Design review: a three-digit-free look at a helical minibinder for a DUF2267 domain proteinThe target is a DUF2267 domain-containing protein from Myxococcaceae, and the sequence shown may be one domain of a longer protein.

Target sequence: MAQAHENETEKQERHERRHDAHVRATYAAFIRHLCELSALPPALAECAAVSVLGALERRLMPDGARNLESQLPRLLVAFLPPAEERPPRPRRFGREALVESVAEDLQMPVDRAELVVRSVLRAFQDQISEGEADKVASNLPADLQALWRLTQ

The site is formed mostly by helices, with loops at its edges. Its nonpolar part includes L44, C47, V50, F79, L80, P81 and P82. Around this lie acidic residues (E84, E85, E104, D105), the basic R112 and the polar Q107.

The binder is a 93-residue helical minibinder.

Starting design: MSEKVKIILEQVKEFLKEAKEVIPSFDPNDPSDESYRLAKEIENMSASEALEAFGEIHKLVVKNNNVTEEQREKLVVAKFKYRKKAIEGLKAL

This is the structural model for those sequences.
């Protein structure tokens, strides 16, 4: 029995559907894991992840931010501004400013935001290689390194 | 302010007053037609319309002390969705 031959357009569309499904599944698993760690509802967990990633992107050297982002879910990274819209030099700030930024983004008390930040950082570390986690830590000041290295 | 942004802001204000829920795509067990309609309206926005909506919602969530925690959460979520849409427009340049 002859099989139907797929034209180039149909092959490209099938390839894109499989890729899109994989991207969505990876993101859904990440968000589900973060919900478990943070006890946040899914949509707010997404906002928390976006807020923390944005803060890390602003603190890290561009190469370090790119390496971290390449290992995170693509749909999460899609929330970040394009590289040409980013400042060329990282902002200098520590743990308190990071937590305050997240608290403002999420409109929650600072003490709650700190717990959320810890959950998000753990979720990020569960997604990335040990080598990349070490690189991220090495580019952070001591108080952020301590926060980044919270238990797995 | 664009007509689309005005419509979406009216929907958000109606939501606050009527306590209607805006459900993101991460809750497949929620049959809310309003969440689905909002997601579809965002898909069709320009980046500048999304940026205006982001700013207006941010003002509402920061300055409105009369919202419940659930309403505040939904305004925060909506704010992030519009911010994402604006950023997508920047990446398309």
């Amino acid at each position: 029995m002859a099989q139907a031959h797929e034209n180039e357009t149909e092959k490209q569309e099938r390839h894109e559907r499989r890729h899109d499904a994989h991207v969505r599944a990876t993101y859904a698993a990440f968000i589900r894991h973060l919900c478990e760690l943070s006890a946040l509802p899914p949509a707010l967990a997404e906002c928390a992840a976006v807020s923390v990633l944005g803060a890390l992107e602003r603190r890290l050297m561009p190469d370090g931010a790119r390496n971290l982002e390449s290992q995170l879910p693509r749909l999460l990274v899609a929330f970040l501004p394009p590289a040409e819209e980013r400042p060329p030099r990282p902002r200098r700030f520590g743990r308190e400013a990071l937590v305050e930024s997240v608290a403002e983004d999420l409109q929650m008390p600072v003490d709650r935001a700190e717990l959320v930040v810890r959950s998000v950082l753990r979720a990020f570390q569960d997604q990335i290689s040990e080598g990349e986690a070490d690189k991220v830590a090495s580019n952070l000041p001591a108080d952020l390194q301590a926060l980044w290295r919270l238990t797995q | 302010m664009s007509e689309k942004v005005k419509i979406i802001l009216e929907q958000v204000k109606e939501f606050l007053k009527e306590a209607k829920e805006v459900i993101p795509s991460f809750d497949p067990n929620d049959p809310s037609d309003e969440s689905y309609r909002l997601a579809k309206e965002i898909e069709n926005m320009s980046a500048s319309e999304a940026l205006e909506a982001f700013g207006e919602i941010h003002k509402l969530v920061v300055k409105n002390n009369n919202v419940t925690e659930e309403q505040r959460e939904k305004l925060v979520v909506a704010k992030f969705k519009y911010r994402k849409k604006a950023i997508e427009g920047l990446k398309a340049l």

Helix 4 of the binder supplies most of the starting interface. Its V76, V77 and F80 cover the target's C47 and neighbouring residues, while I87, L90 and K91 reach the loop around L80, P81 and P82. The effects below are what a structure prediction model expects, and real binding may not follow them. Each candidate is compared with the incumbent, the best design so far, which at first is the starting design.

1. The first candidate carries I87K. I87, on helix 4 of the binder, packs against the target's F79, L80 and P81. Once I87K is made, the interaction with the target is predicted to be severely undermined, and the incumbent stays. The model no longer settles on a confident placement, so there are no new contacts to read. A likely reason is that lysine puts a charge where a nonpolar side chain had met nonpolar neighbours.

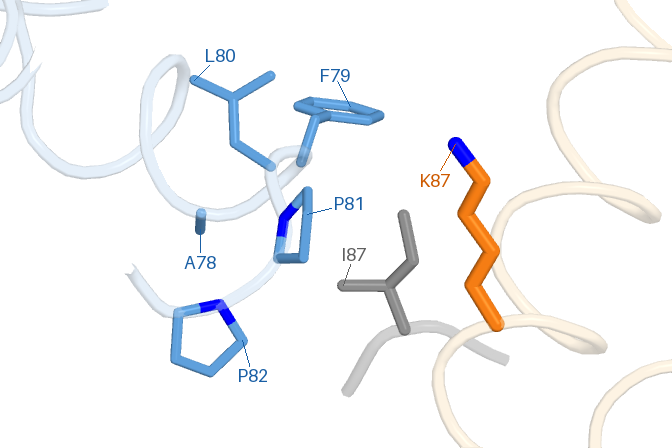
Close-up of I87K near the target's F79, L80 and P81, with the old side chain in gray, the new one in orange and the target's residues in blue. Each close-up shows one of several predicted models, with close polar atoms joined by dashes; the discussion ignores those that don't recur across predictions.

2. Next comes K84N, also on helix 4. K84 lies against the target's F79. If K84N were made, binding of this binder to the target would probably be badly compromised, so the mutation is not carried forward. Again the predicted complex lacks a reliable arrangement. Asparagine is shorter and has less nonpolar chain to offer F79, which may contribute.

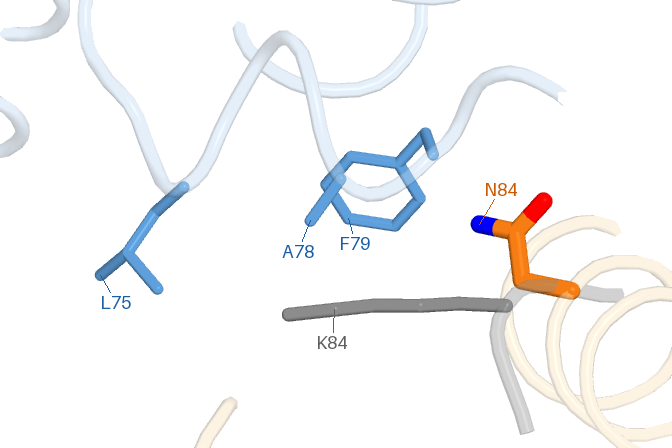
Close-up of K84N on the binder, with the target's L75, A78 and F79.

3. The third candidate has R72H, at the start of the helix 4 contact surface. R72 packs on the target's Q107. Under the R72H variant, interaction with the target will, by prediction, be strongly disfavoured, and the starting design remains the incumbent. No dependable pose emerges here either. The loss of one contact with Q107 does not by itself explain so large a drop.

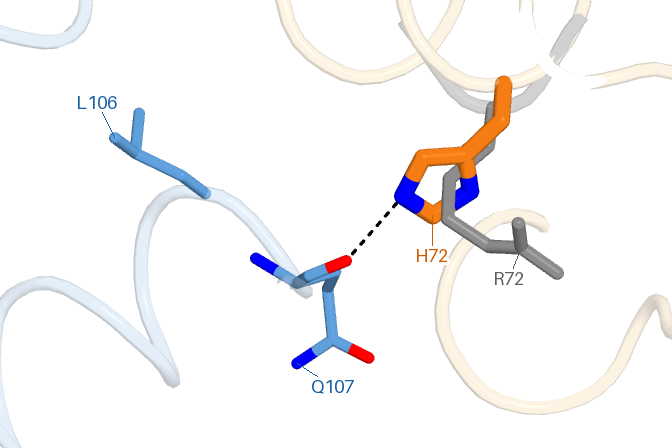
Close-up of R72H on the binder, with the target's L106 and Q107.

4. This candidate combines H58L/I87P. H58, on helix 3, has no steady contact with the target, while I87 packs on F79, L80 and P81. What H58L/I87P does, basically, is boost predicted binding, and both mutations enter the incumbent. The modelled pose shifts: L58 now packs on the target's Q107, and P87 of the binder touches nothing steadily. K59 gains a salt bridge with E104, and the side chain of R72 hydrogen-bonds to the backbone of Q107. V61 loses its contact with Q107, and K79 its hydrogen bond to the backbone of D105. The nonpolar L58 may help, but the pair does not show which mutation matters.

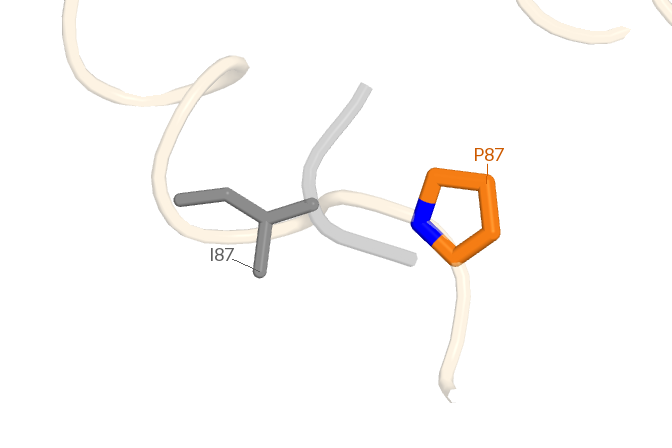
Close-up of I87P, with the old binder laid onto the new pose and no target residue close enough to be drawn.

5. E73R reverses a charge on helix 4. E73 packs on the target's L44. Once E73R is made, the interaction with the target is predicted to be preserved as in the incumbent, which stays unchanged. R73 still packs on L44, although V76 loses its own contact with that residue. The carbon chain of either side chain can lie against a leucine, which may be why the charge matters little.

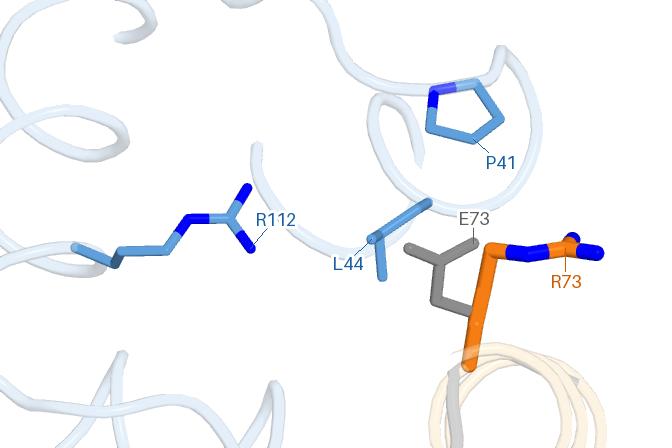
Close-up of E73R on the binder, with the target's P41, L44 and R112.

6. Q11Y lies on helix 1, where Q11 makes no steady contact with the target. If Q11Y were made, binding of this binder to the target would probably be improved, and the mutation joins the incumbent. Y11 does not touch the target steadily either. Elsewhere, E88 of the binder comes near the like-charged E85, and V76 loses its contact with C47. The contacts therefore leave the gain unexplained.

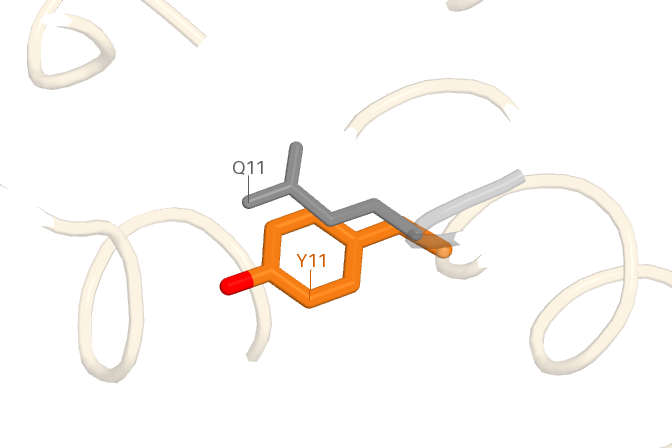
Close-up of Q11Y on helix 1 of the binder, with no target residue close enough to be drawn.

7. V77I enlarges a nonpolar side chain on helix 4. V77 packs on the target's A43. Under the V77I variant, interaction with the target will, by prediction, be unaffected, and V77 is kept. I77 packs on A43 just as valine did, while E88 is no longer close to E85. The two side chains are both nonpolar and differ little in size, in keeping with the even result.

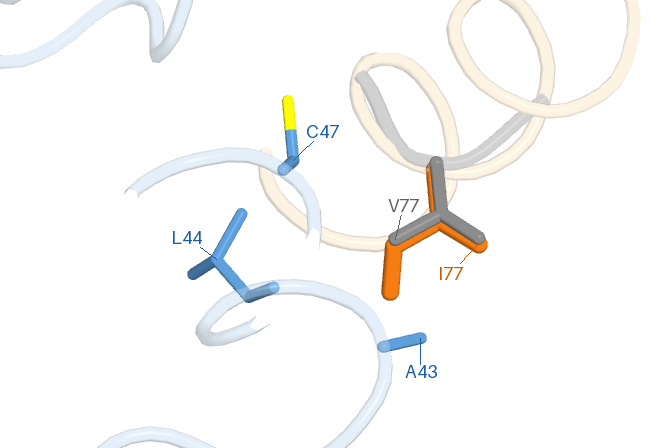
Close-up of V77I on the binder, with the target's A43, L44 and C47.

8. K91E swaps a positive charge for a negative one near the end of helix 4. In the incumbent, K91 packs on the target's F79. What K91E does, basically, is reduce predicted binding, and K91 stays. E91 has no steady contact with the target, and E88 loses its packing on P82. The site already holds the acidic E84 and E85, so another negative charge on the binder may be unwelcome here.

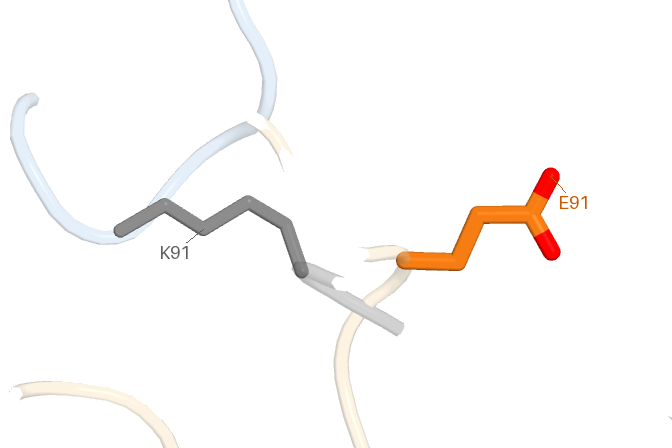
Close-up of K91E, with the old binder laid onto the new pose and no target residue close enough to be drawn.

9. E69Q/F80Y alters two helix 4 positions. E69 forms a salt bridge with the target's R112, and F80 packs on E46, C47, V50 and F79. Once E69Q/F80Y is made, the interaction with the target is predicted to be undermined, and neither mutation is kept. Q69 has only a marginal contact with R112, although E73 picks up a salt bridge with it. Y80 keeps C47 and V50 but loses E46 and F79. Removing a charge and adding a polar hydroxyl could each cost something; the pair cannot separate them.

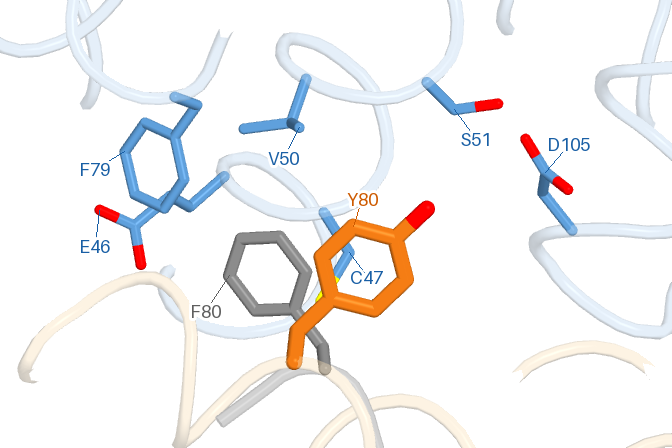
Close-up of F80Y on the binder, with the target's E46, C47, V50, S51, F79 and D105.

10. P87I puts isoleucine back at binder position 87, where the incumbent's proline has no steady contact with the target. If P87I were made, binding of this binder to the target would probably be greatly improved, and the mutation enters the incumbent. I87 packs on L80 and P81, and the pose shifts. K4 gains a salt bridge with E85. S48 makes two hydrogen bonds with E85, one from its own backbone and one from its side chain to the target's backbone. A larger nonpolar side chain suits L80 and P81, which probably accounts for part of the gain.

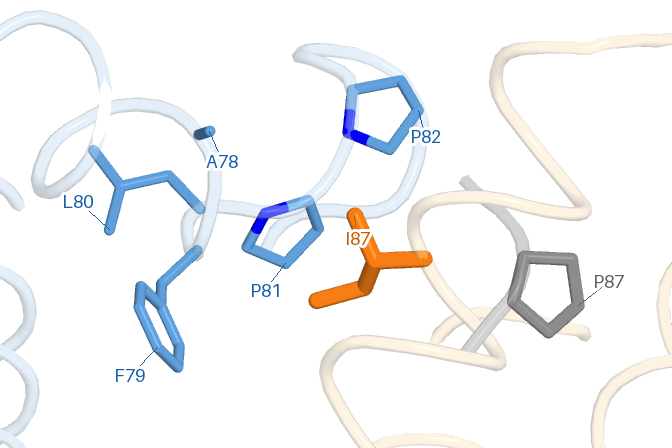
Close-up of P87I on the binder, with the target's A78, F79, L80, P81 and P82.

11. R72E reverses the charge at position 72. R72 packs on the target's Q107 and hydrogen-bonds to its backbone. Under the R72E variant, interaction with the target will, by prediction, be unaffected, and R72 is retained. E72 still packs on Q107 and hydrogen-bonds to it. R83 gains a salt bridge with D105, while E69 loses the one with R112. Q107 is polar but uncharged, so it may accept a partner of either charge.

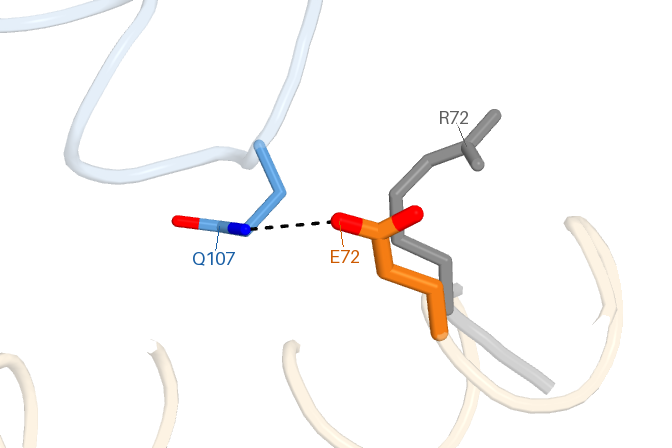
Close-up of R72E on the binder, with the target's Q107.

12. K59R/I87V pairs a helix 3 mutation with one on helix 4. K59 packs on the target's E104 and forms a salt bridge with it; I87 packs on L80 and P81. What K59R/I87V does, basically, is leave predicted binding as it was, so the incumbent stands. R59 makes only marginal contact with E104 and Q107. V87 keeps P81 but not L80, and V62 gains a contact with Q107. Valine is still nonpolar, which may be enough at position 87.

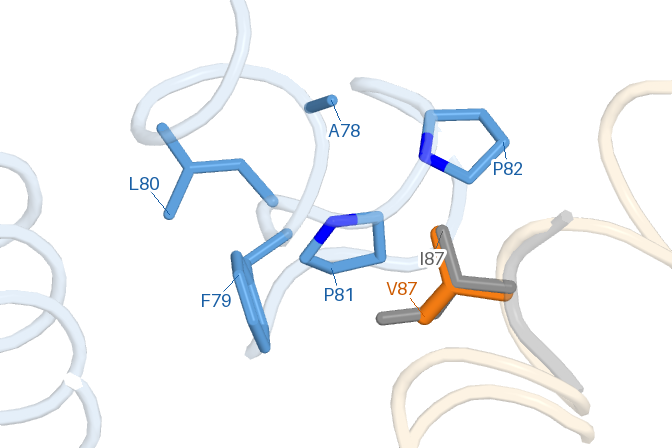
Close-up of I87V on the binder, with the target's A78, F79, L80, P81 and P82.

13. E52A/V77I revisits position 77 together with a helix 3 position. E52 packs on the target's P87, and V77 on A43 and C47. Once E52A/V77I is made, the interaction with the target is predicted to be preserved as in the incumbent, which does not change. A52 has no steady contact, while I77 keeps both of valine's. The packing on the target's P87 thus seems to add little, at least in this pairing.

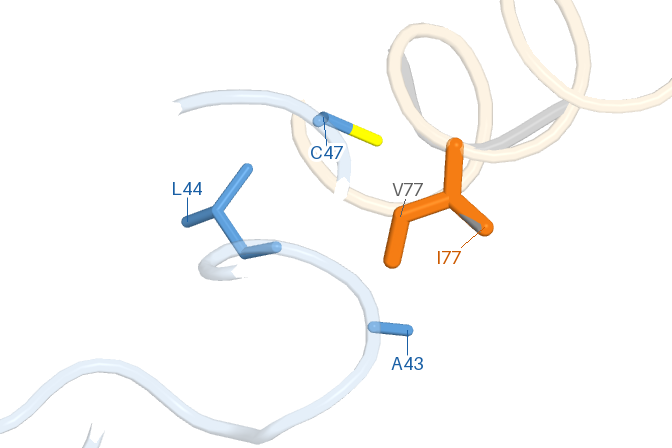
Close-up of V77I on the binder, with the target's A43, L44 and C47.

14. K91R keeps the positive charge at position 91. K91 hydrogen-bonds to the backbone of the target's A78 and L80 and packs on P82. If K91R were made, binding of this binder to the target would probably be untouched, and lysine stays. R91 keeps both hydrogen bonds but loses the packing on P82, and S48 loses its backbone hydrogen bond to E85. The shared positive charge and polar reach may explain the match.

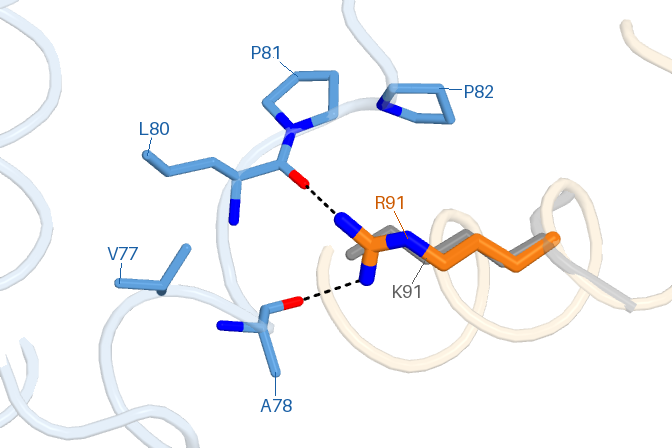
Close-up of K91R on the binder, with the target's V77, A78, L80, P81 and P82.

15. E73L replaces an acidic side chain with a nonpolar one. E73 packs on the target's L44. Under the E73L variant, interaction with the target will, by prediction, be unaffected, and E73 is kept. L73 also packs on L44, while R72 loses its hydrogen bond to the backbone of Q107. Leucine against leucine is a natural nonpolar pairing, but here it brings no predicted advantage.

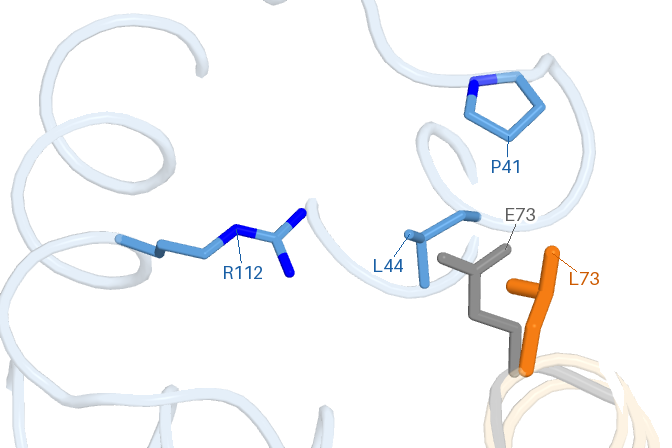
Close-up of E73L on the binder, with the target's P41, L44 and R112.

16. K59H/R72L changes two positively charged residues. K59 packs on and forms a salt bridge with the target's E104; R72 packs on Q107 and hydrogen-bonds to its backbone. What K59H/R72L does, basically, is leave predicted binding as it was, and the incumbent remains. H59 has no steady contact, L72 retains only the packing on Q107, and F80 gains a contact with S51. These polar contacts seem dispensable in the model, though the pairing could hide opposing effects.

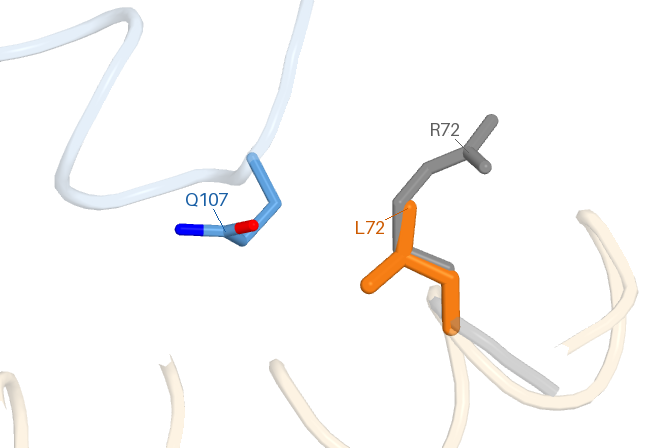
Close-up of R72L on the binder, with the target's Q107.

17. L58T/K79L changes one residue on helix 3 and one on helix 4. L58 packs on the target's Q107, while K79 forms a salt bridge with D105 and hydrogen-bonds to its backbone. Once L58T/K79L is made, the interaction with the target is predicted to be preserved as in the incumbent, and neither mutation is adopted. T58 and L79 both lack steady contacts, and V77 loses its packing on C47. The lost contacts would suggest a cost, so they do not explain the even result.

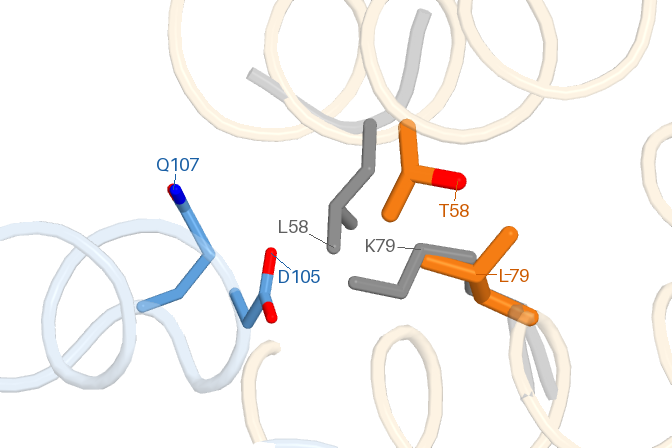
Close-up of L58T/K79L on the binder, with the target's D105 and Q107.

18. K4R exchanges one basic residue for another on helix 1. K4 forms a salt bridge with the target's E85. If K4R were made, binding of this binder to the target would probably be untouched, and K4 stays. R4 keeps the salt bridge. S48 gains a side-chain hydrogen bond to the backbone of R86 but loses its backbone hydrogen bond to E85. Either positive charge can answer the acidic E85, consistent with the result.

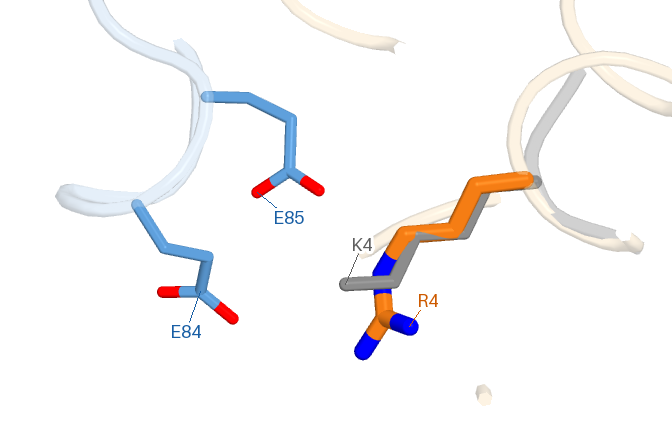
Close-up of K4R on the binder, with the target's E84 and E85.

The overall best is the candidate from paragraph 10. It differs from the starting design only by H58L and Q11Y, since position 87 is isoleucine again, and it is predicted to be far better than that start.

Final design: MSEKVKIILEYVKEFLKEAKEVIPSFDPNDPSDESYRLAKEIENMSASEALEAFGEILKLVVKNNNVTEEQREKLVVAKFKYRKKAIEGLKAL

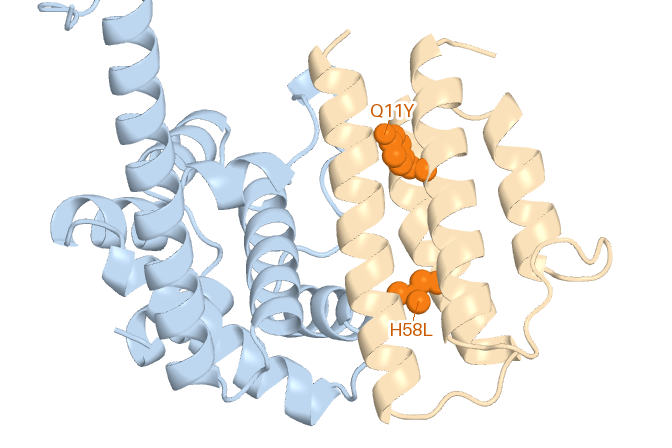
The whole final complex, with the target in pale blue, the binder in pale orange and the side chains that differ from the start as orange spheres.

What this target wants from a binder, as far as the predictions favor anything, is a nonpolar helix 4 surface with positive charges near its acidic residues. Position 87 gives the clearest lesson: isoleucine suits L80 and P81, valine appears tolerable in a pair, and lysine is best avoided. Proline entered with an improving pair, but replacing it with isoleucine brought a large predicted gain. At position 77, valine and isoleucine serve equally well against A43 and C47. F80 covers C47 and V50 and is worth keeping, though the case against tyrosine is clouded by E69Q.

Position 91 favors a positive side chain, lysine or arginine, over glutamate, and position 4 accepts either basic residue opposite E85. Lysine at 84 is preferable to asparagine, a comparison made only in the starting design. Position 73 tolerates glutamate, arginine or leucine against L44. Position 72 accepts arginine or glutamate, and leucine in a pair; histidine did badly in the starting design for reasons the contacts do not show.

Some contacts look less essential than they appear. Changes at 52, 58, 59 and 79 removed or weakened contacts without a predicted loss, but always in pairs, so their separate effects remain open. The benefit of Y11, which never touches the target steadily, is also unexplained. The next design should therefore protect the nonpolar contacts of helix 4 first, keep K91 or an arginine there, and treat the outer polar contacts as room for variation.